Scientist: The target is a bacterial ferredoxin: MHIPKIRRHIFLCADQTEPKCSQKKASLESWNFLKKRLDELGLAGEGGVYRTKANCLRICQQGPVAVVYPEGVWYRGCTPEILERIIQEHLIGGVPVEEFVITTNPLSVI

The starting minibinder is: DNRPLIIFPEQILINIIDSESGNLEIDPGGRKILIHYEKKGDYIYFYRVSDPDADEDPNFDYEKDSDYKIRVPVKDATPESLAEAINYLISLN

The two are predicted to dock like this:
Amino acid sequence: MHIPKIRRHIFLCADQTEPKCSQKKASLESWNFLKKRLDELGLAGEGGVYRTKANCLRICQQGPVAVVYPEGVWYRGCTPEILERIIQEHLIGGVPVEEFVITTNPLSVI
Amino acid sequence: DNRPLIIFPEQILINIIDSESGNLEIDPGGRKILIHYEKKGDYIYFYRVSDPDADEDPNFDYEKDSDYKIRVPVKDATPESLAEAINYLISLN
Repeated sequence: MHIPKIRRHIFLCADQTEPKCSQKKASLESWNFLKKRLDELGLAGEGGVYRTKANCLRICQQGPVAVVYPEGVWYRGCTPEILERIIQEHLIGGVPVEEFVITTNPLSVI
Repeated sequence: DNRPLIIFPEQILINIIDSESGNLEIDPGGRKILIHYEKKGDYIYFYRVSDPDADEDPNFDYEKDSDYKIRVPVKDATPESLAEAINYLISLN
């Protein structure tokens, strides 16, 4: 099966050193799932989906929180189950997982 | 640099300005890049580290053992200047 190349970047809030919107262990489980799953699907690498872990995205809602570029879609509750939906529906399919969207905010700075 | 510049959420860059230290683990596919940042005196220091597990080692010496180091004066720190600094570090061989 051929999976089209998709150039997107997902940022996940994980590995917090302070009490925040999610448990450090749970957020690291989500981060490790994301990396492994993108690799398994052949989406990592040149022309694919970049992934970045950041210690804080400064949104203290039901975490882990993620944002996907270029659309600037922010997600709450990014457990492995929800990340799988984001991968399939948004990163591959191009359609945001609306149920878990916090906001859409295109980044124009930098 | 031939690699696409990374566009960071402004919230990440603002957090760097407001924090004493932290890490970014950037994985453009197949290879992890760890950027450690910390505020020391009037500067924010950025370290690029090839060992992606360095942030798990409390004894890791960023001054001695990082691949690259740069600094940005706190008075000049903006989302734009920090994004430029981080992308510069990522671009080095």

Colleague: Every structure and outcome here is computed, and none of these binders has been made or measured.

Scientist: The first candidate is Ile7→Lys/Gln11→Arg/Glu25→Tyr. Binder Ile7 rests on target Tyr69 and Leu107, Gln11 on target Trp74, and Glu25 forms salt bridges with target Lys35 and Lys53. What happens?

Colleague: Predicted binding is about the same, so the starting design remains the reference. Lys7 shifts to target Val109 and Ile110, Arg11 adds contacts around target Arg58, and Tyr25 lies against both target lysines without the salt bridges. Gains and losses may cancel.

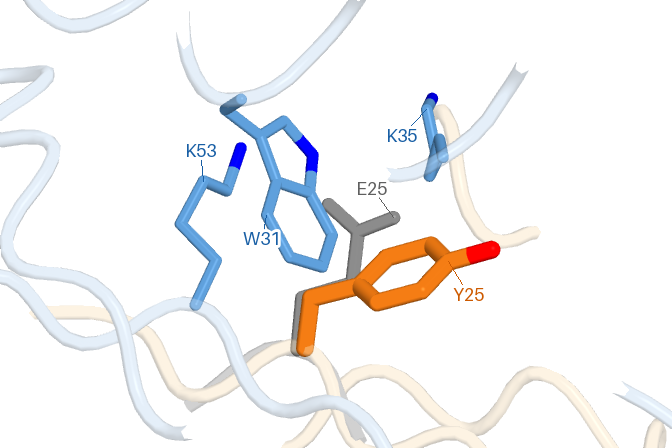
Glu25→Tyr is shown with the old side chain gray, the new one orange, and target Trp31, Lys35 and Lys53 blue. These views use one predicted model apiece and draw its polar contacts as dashes; the discussion ignores those that don't recur across predictions.

Scientist: What about Ile7→Val/Gln11→Gly/Ile12→Met/Pro28→Ala? Binder Ile12 sits against target Phe11, Ala54 and Leu57, and Pro28 against target Tyr50.

Colleague: This is a far better predicted binder and becomes the reference. Met12 and Ala28 keep those partners, Val7 retains target Leu107, and Gly11 gives up target Trp74. Binder Ile6 now reaches target Tyr50, and Gly30 gains a backbone hydrogen bond with target Ala44. Flexible methionine beside a tiny glycine may fit the hydrophobic patch better, though no single replacement can take the credit.

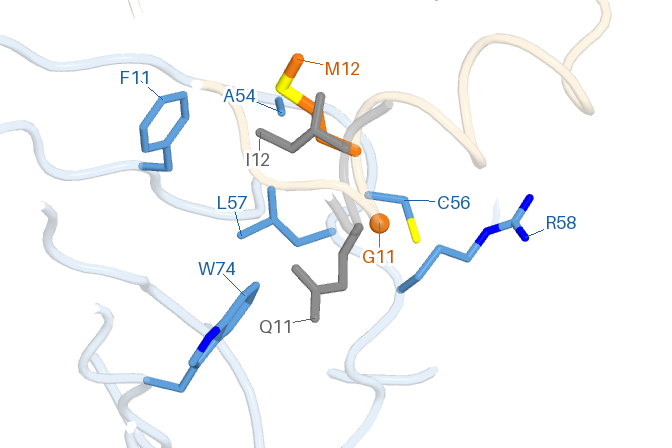
Ile12→Met and Gln11→Gly are shown with target Phe11, Ala54, Leu57 and Trp74.

Scientist: Next is Val7→Tyr/Phe8→Ile/Pro9→Tyr/Gly29→Leu. Binder Phe8 touches target Phe11, Pro9 nestles among target Phe11, Tyr69 and Trp74, and Gly29 skims the target loop around Gly45.

Colleague: The calculation strongly disfavors it. No reliable binding arrangement emerges, so the new contacts are unknown. Tyrosine may be too large for the proline's site, and it lacks the ring that restrains the binder's backbone.

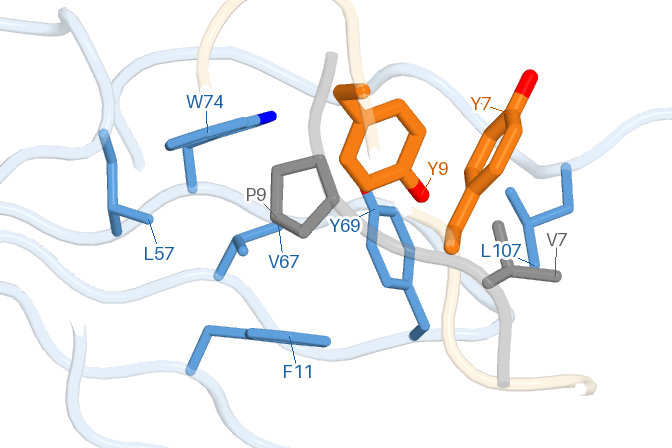
Pro9→Tyr and Val7→Tyr are laid onto the reference pose beside target Phe11, Tyr69, Trp74 and Leu107.

Scientist: And Ile14→Leu/Ala28→Leu? Binder Ile14 only grazes target Arg58, while Ala28 contacts target Tyr50.

Colleague: It is a better predicted binder, and both replacements carry forward. Leu14 settles against target Arg58 and Leu28 against target Tyr50. Binder Gly29 gains a backbone hydrogen bond with target Glu46, although Asn15 loses its hydrogen bond to target Arg58. The leucines plausibly cover the arginine's hydrocarbon stem and the tyrosine's ring more fully.

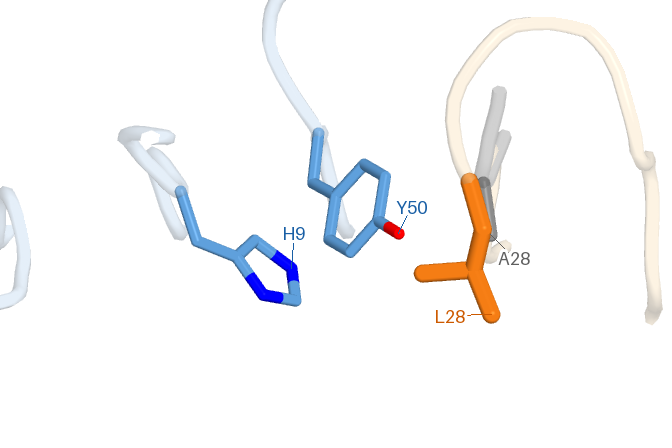
Ala28→Leu is shown with target His9 and Tyr50.

Scientist: How does Gly11→Phe/Met12→Trp/Asn15→Lys/Glu25→Gln fare? Binder Gly11, Met12 and Asn15 face the target loop from Cys56 to Arg58, and Glu25 pairs with the two target lysines.

Colleague: It is a far poorer predicted binder, with no dependable placement on the target. Two large rings may crowd the helix face. Lys15 could also repel target Arg58, and neutral Gln25 cannot form salt bridges.

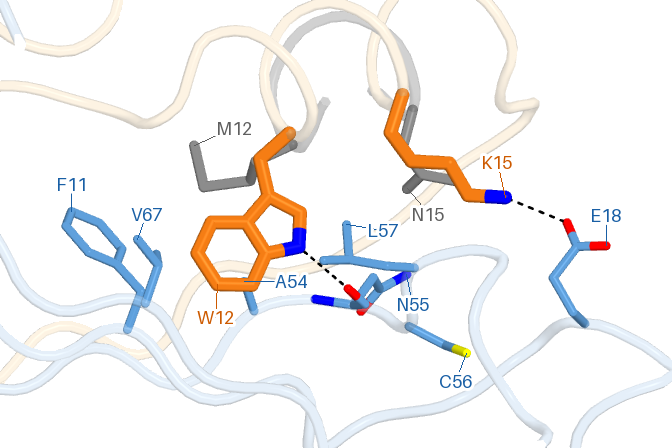
Met12→Trp and Asn15→Lys are shown with target Phe11, Ala54, Cys56 and Leu57.

Scientist: Consider Val7→Gly/Pro9→Trp/Leu14→Asp. Binder Val7 leans on target Leu107, Pro9 on the target's aromatic cluster, and Leu14 on target Arg58.

Colleague: This candidate is heavily disfavored, and the calculation cannot place it with confidence. Glycine and aspartate remove nonpolar surface, while tryptophan may overfill the space that proline occupies. Any of these could contribute.

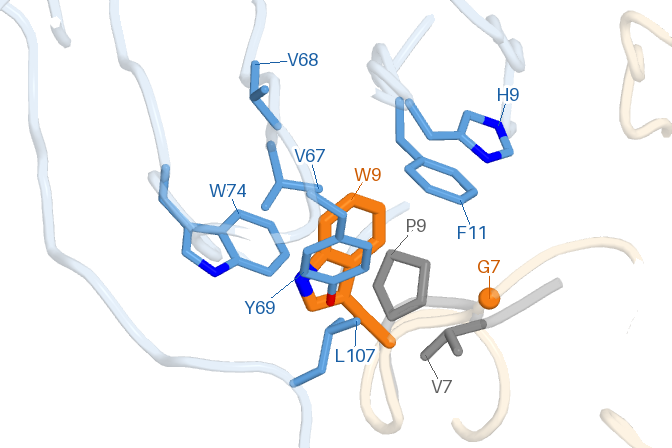
Pro9→Trp and Val7→Gly are overlaid on the reference pose with target Phe11, Tyr69, Trp74 and Leu107.

Scientist: What of Phe8→Ile/Gly11→Ile/Asp55→Leu/Glu80→Pro? Binder Phe8 meets target Phe11, Gly11 brushes the target loop, and Asp55 pairs with target Lys53 but lies near target Asp15. Binder Glu80 has no lasting contact.

Colleague: It comes out a poorer predicted binder. Ile11 reaches target Trp74, but Ile8 scarcely meets target Phe11, and Leu55 loses the salt bridge along with the repulsion. Those lost attractions may outweigh the gains, and Pro80 could disturb its own helix.

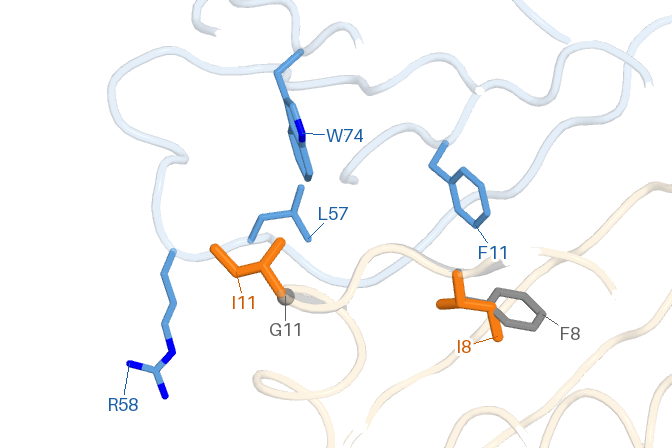
Gly11→Ile and Phe8→Ile are shown with target Phe11, Leu57, Arg58 and Trp74.

Scientist: Then comes Glu25→Lys/Ile26→Asn. Besides its salt bridges, binder Glu25 hydrogen-bonds to target Trp31, and Ile26 lies against target Thr52.

Colleague: The calculation disfavors it. Lys25 keeps the backbone hydrogen bond with target Lys53, but loses target Trp31 and the salt bridges, and puts positive charges side by side. Asn26 gains a hydrogen bond to target Thr52, apparently too little to offset the charge reversal.

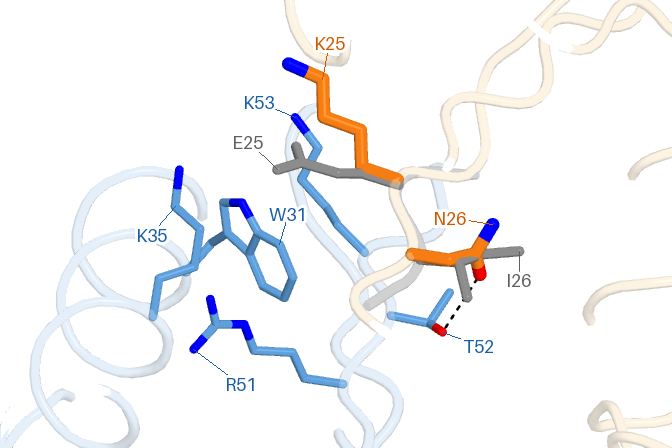
Glu25→Lys and Ile26→Asn are shown with target Trp31, Lys35, Thr52 and Lys53.

Scientist: How about Gly22→Pro/Ile26→Gln/Asp27→His/Lys32→Arg? Binder Gly22 lightly touches target Asn55. Binder Asp27 holds target Arg51 through both a backbone hydrogen bond and a salt bridge, with binder Lys32 near that same arginine.

Colleague: That gives a much poorer predicted binder whose position on the target is uncertain. Histidine would remove the negative charge facing target Arg51, and proline may distort the strand that pairs with the target.

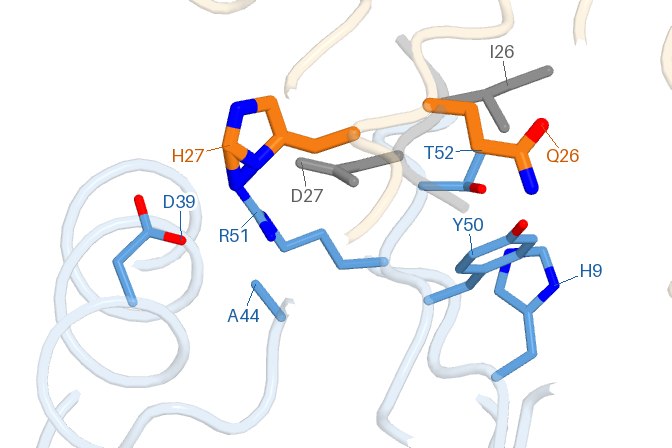
Asp27→His and Ile26→Gln are shown with target Tyr50, Arg51 and Thr52.

Scientist: And Leu14→Thr/Asp27→Thr? Each old residue meets a target arginine, Arg58 and Arg51 respectively.

Colleague: It is strongly disfavored by the calculation. Thr27 still touches target Arg51 and keeps the backbone bond, but the salt bridge is gone. Thr14 hardly reaches target Arg58, and binder Gly29 loses its bond to target Glu46. Backbone pairing alone seems insufficient, though the two replacements' effects cannot be separated.

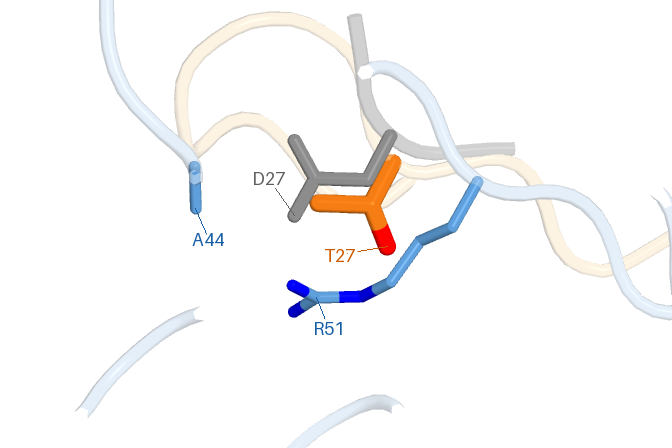
Asp27→Thr is shown with target Ala44 and Arg51.

Scientist: What does Gly11→Tyr/Asp18→Trp do? Binder Gly11 makes only glancing contact, and Asp18 forms a salt bridge with target Arg58.

Colleague: It makes a far poorer predicted binder. Tyr11 contacts target Arg58 and Trp74, and binder Asn15 regains its hydrogen bond, yet Trp18 finds no stable partner. The lost salt bridge is a likely cost, and bulk at binder position 11 may be another.

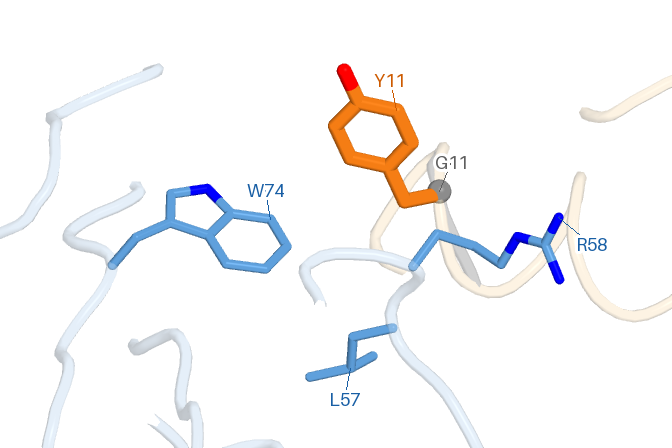
Gly11→Tyr is shown with target Leu57, Arg58 and Trp74.

Scientist: Next is Ile33→Met/Tyr68→Phe/Glu80→Lys. None of these binder residues touches the target consistently.

Colleague: The calculation favors this candidate, which becomes the reference. The new side chains make no steady target contact either, so the contacts do not explain the gain. An effect on the binder's own fold or overall charge is possible.

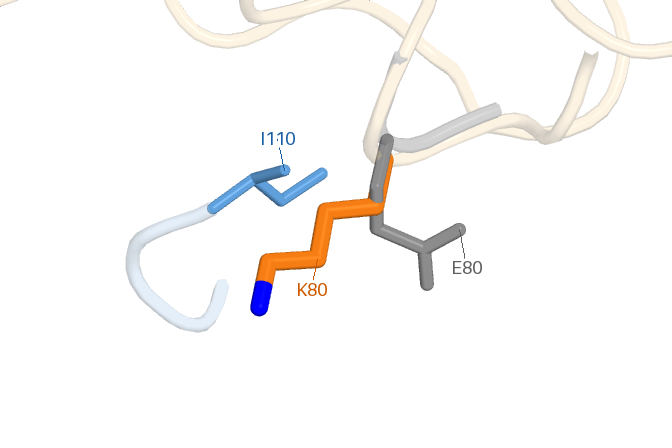
Glu80→Lys is shown with target Ile110.

Scientist: What about Phe8→Leu/Pro9→Ile/Asn23→Asp/Leu24→Ile? Binder Phe8 and Pro9 share target Phe11, Asn23 has a backbone hydrogen bond to target Asn55, and Leu24 rests on target Ala54.

Colleague: This is a much poorer predicted binder. Leu8 loses its contact, Ile9 keeps only target Phe11 and Tyr69, and Ile24 slips off target Ala54. Asp23 loses the hydrogen bond and sits near the like-charged target Asp15. Binder Ile6, Val7 and Met12 also lose contacts, suggesting that the hydrophobic patch depends on precise shape.

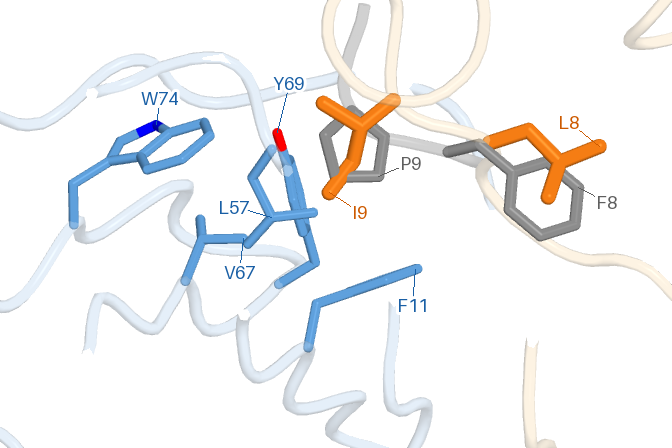
Pro9→Ile and Phe8→Leu are shown with target Phe11, Val67, Tyr69 and Trp74.

Scientist: Consider Pro9→Phe/Met12→Val/Tyr37→Gly/Asp53→Trp. Binder Pro9 and Met12 both contact target Phe11 and Leu57, while binder Tyr37 and Asp53 just graze target Asn55 and Lys35, respectively.

Colleague: The calculation disfavors it by a wide margin and yields no trustworthy complex. Losing the proline may again matter, but valine also shortens the reach of binder position 12, and glycine could destabilize a binder strand.

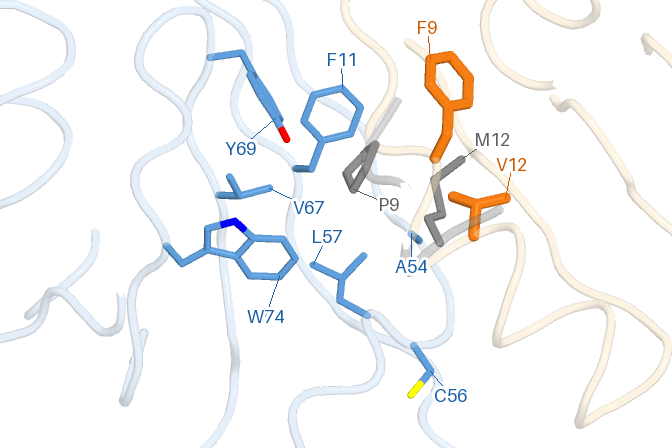
Pro9→Phe and Met12→Val are shown with target Phe11, Leu57, Tyr69 and Trp74.

Scientist: And Leu5→Pro/Ser81→Thr? Neither binder residue has a persistent target contact.

Colleague: Predicted binding is essentially unchanged, and the reference stays. Neither new residue engages the target steadily, which is consistent with these positions tolerating the replacements.

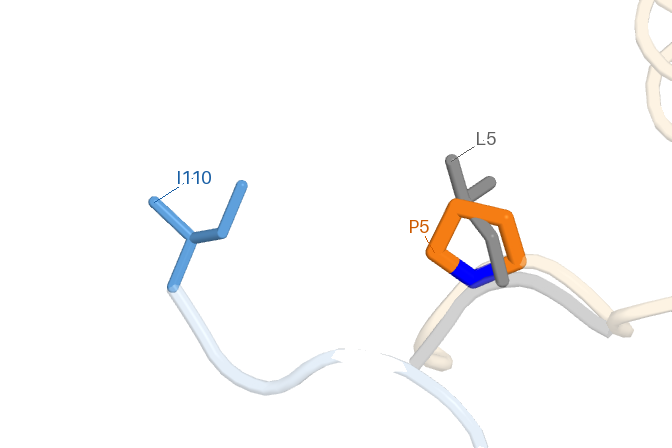
Leu5→Pro is shown with target Ile110.

Scientist: How does Ile6→Leu/Met12→Ile/Asp27→Leu/Leu28→His fare? Binder Ile6 and Leu28 both touch target Tyr50, Met12 sits on the hydrophobic patch, and Asp27 pairs with target Arg51.

Colleague: It is a far poorer predicted binder, without a reliable docked position. Leu27 cannot form the salt bridge, which probably hurts, and packing around target Tyr50 may suffer too. Ile12 is compatible with a bound pose in the starting design, so it is unlikely to be the whole cause.

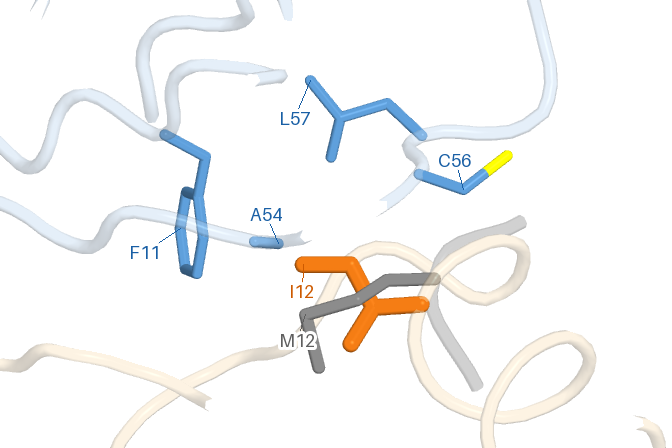
Met12→Ile is shown with target Phe11, Ala54, Cys56 and Leu57.

Scientist: Which design is best overall?

Colleague: The one carrying Ile7→Val/Gln11→Gly/Ile12→Met/Ile14→Leu/Pro28→Leu/Ile33→Met/Tyr68→Phe/Glu80→Lys. It is a far better predicted binder than the start, with a confidently modelled interface. Its sequence is: DNRPLIVFPEGMLLNIIDSESGNLEIDLGGRKMLIHYEKKGDYIYFYRVSDPDADEDPNFDYEKDSDFKIRVPVKDATPKSLAEAINYLISLN

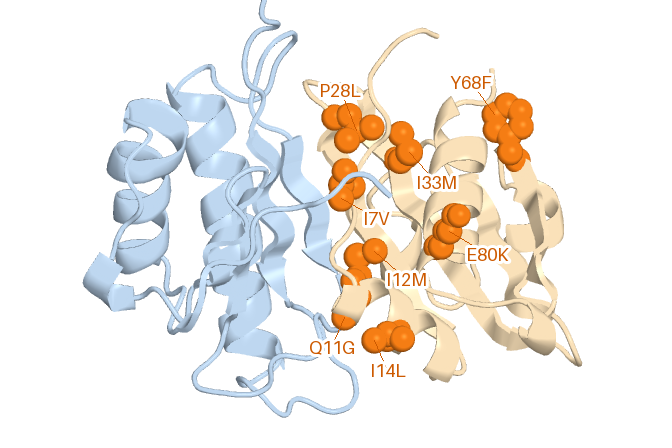
The whole final complex shows the target in pale blue, the binder in pale orange, and side chains that differ from the start as orange spheres.

Scientist: So what does this target want from a binder?

Colleague: The predictions favor a closely fitted nonpolar surface. Binder Phe8, compact Pro9 and flexible Met12 gather around target Phe11, with glycine at binder position 11. Aliphatic side chains at binder positions 6 and 28 cover target Tyr50, and Leu14 lies along target Arg58.

They also favor a binder strand that pairs with the target backbone at Arg51 and Lys53, and acidic side chains facing the target's basic ones: Glu25 for target Lys35 and Lys53, Asp27 for target Arg51, and Asp18 for target Arg58.

Because the replacements come in groups, each preference is an inference. Still, the predictions argue against replacing binder Phe8 or Pro9, putting bulky hydrophobic residues at position 11 or small polar ones at 14, and neutralizing or reversing those acids, although tyrosine at 25 is tolerated in one combination.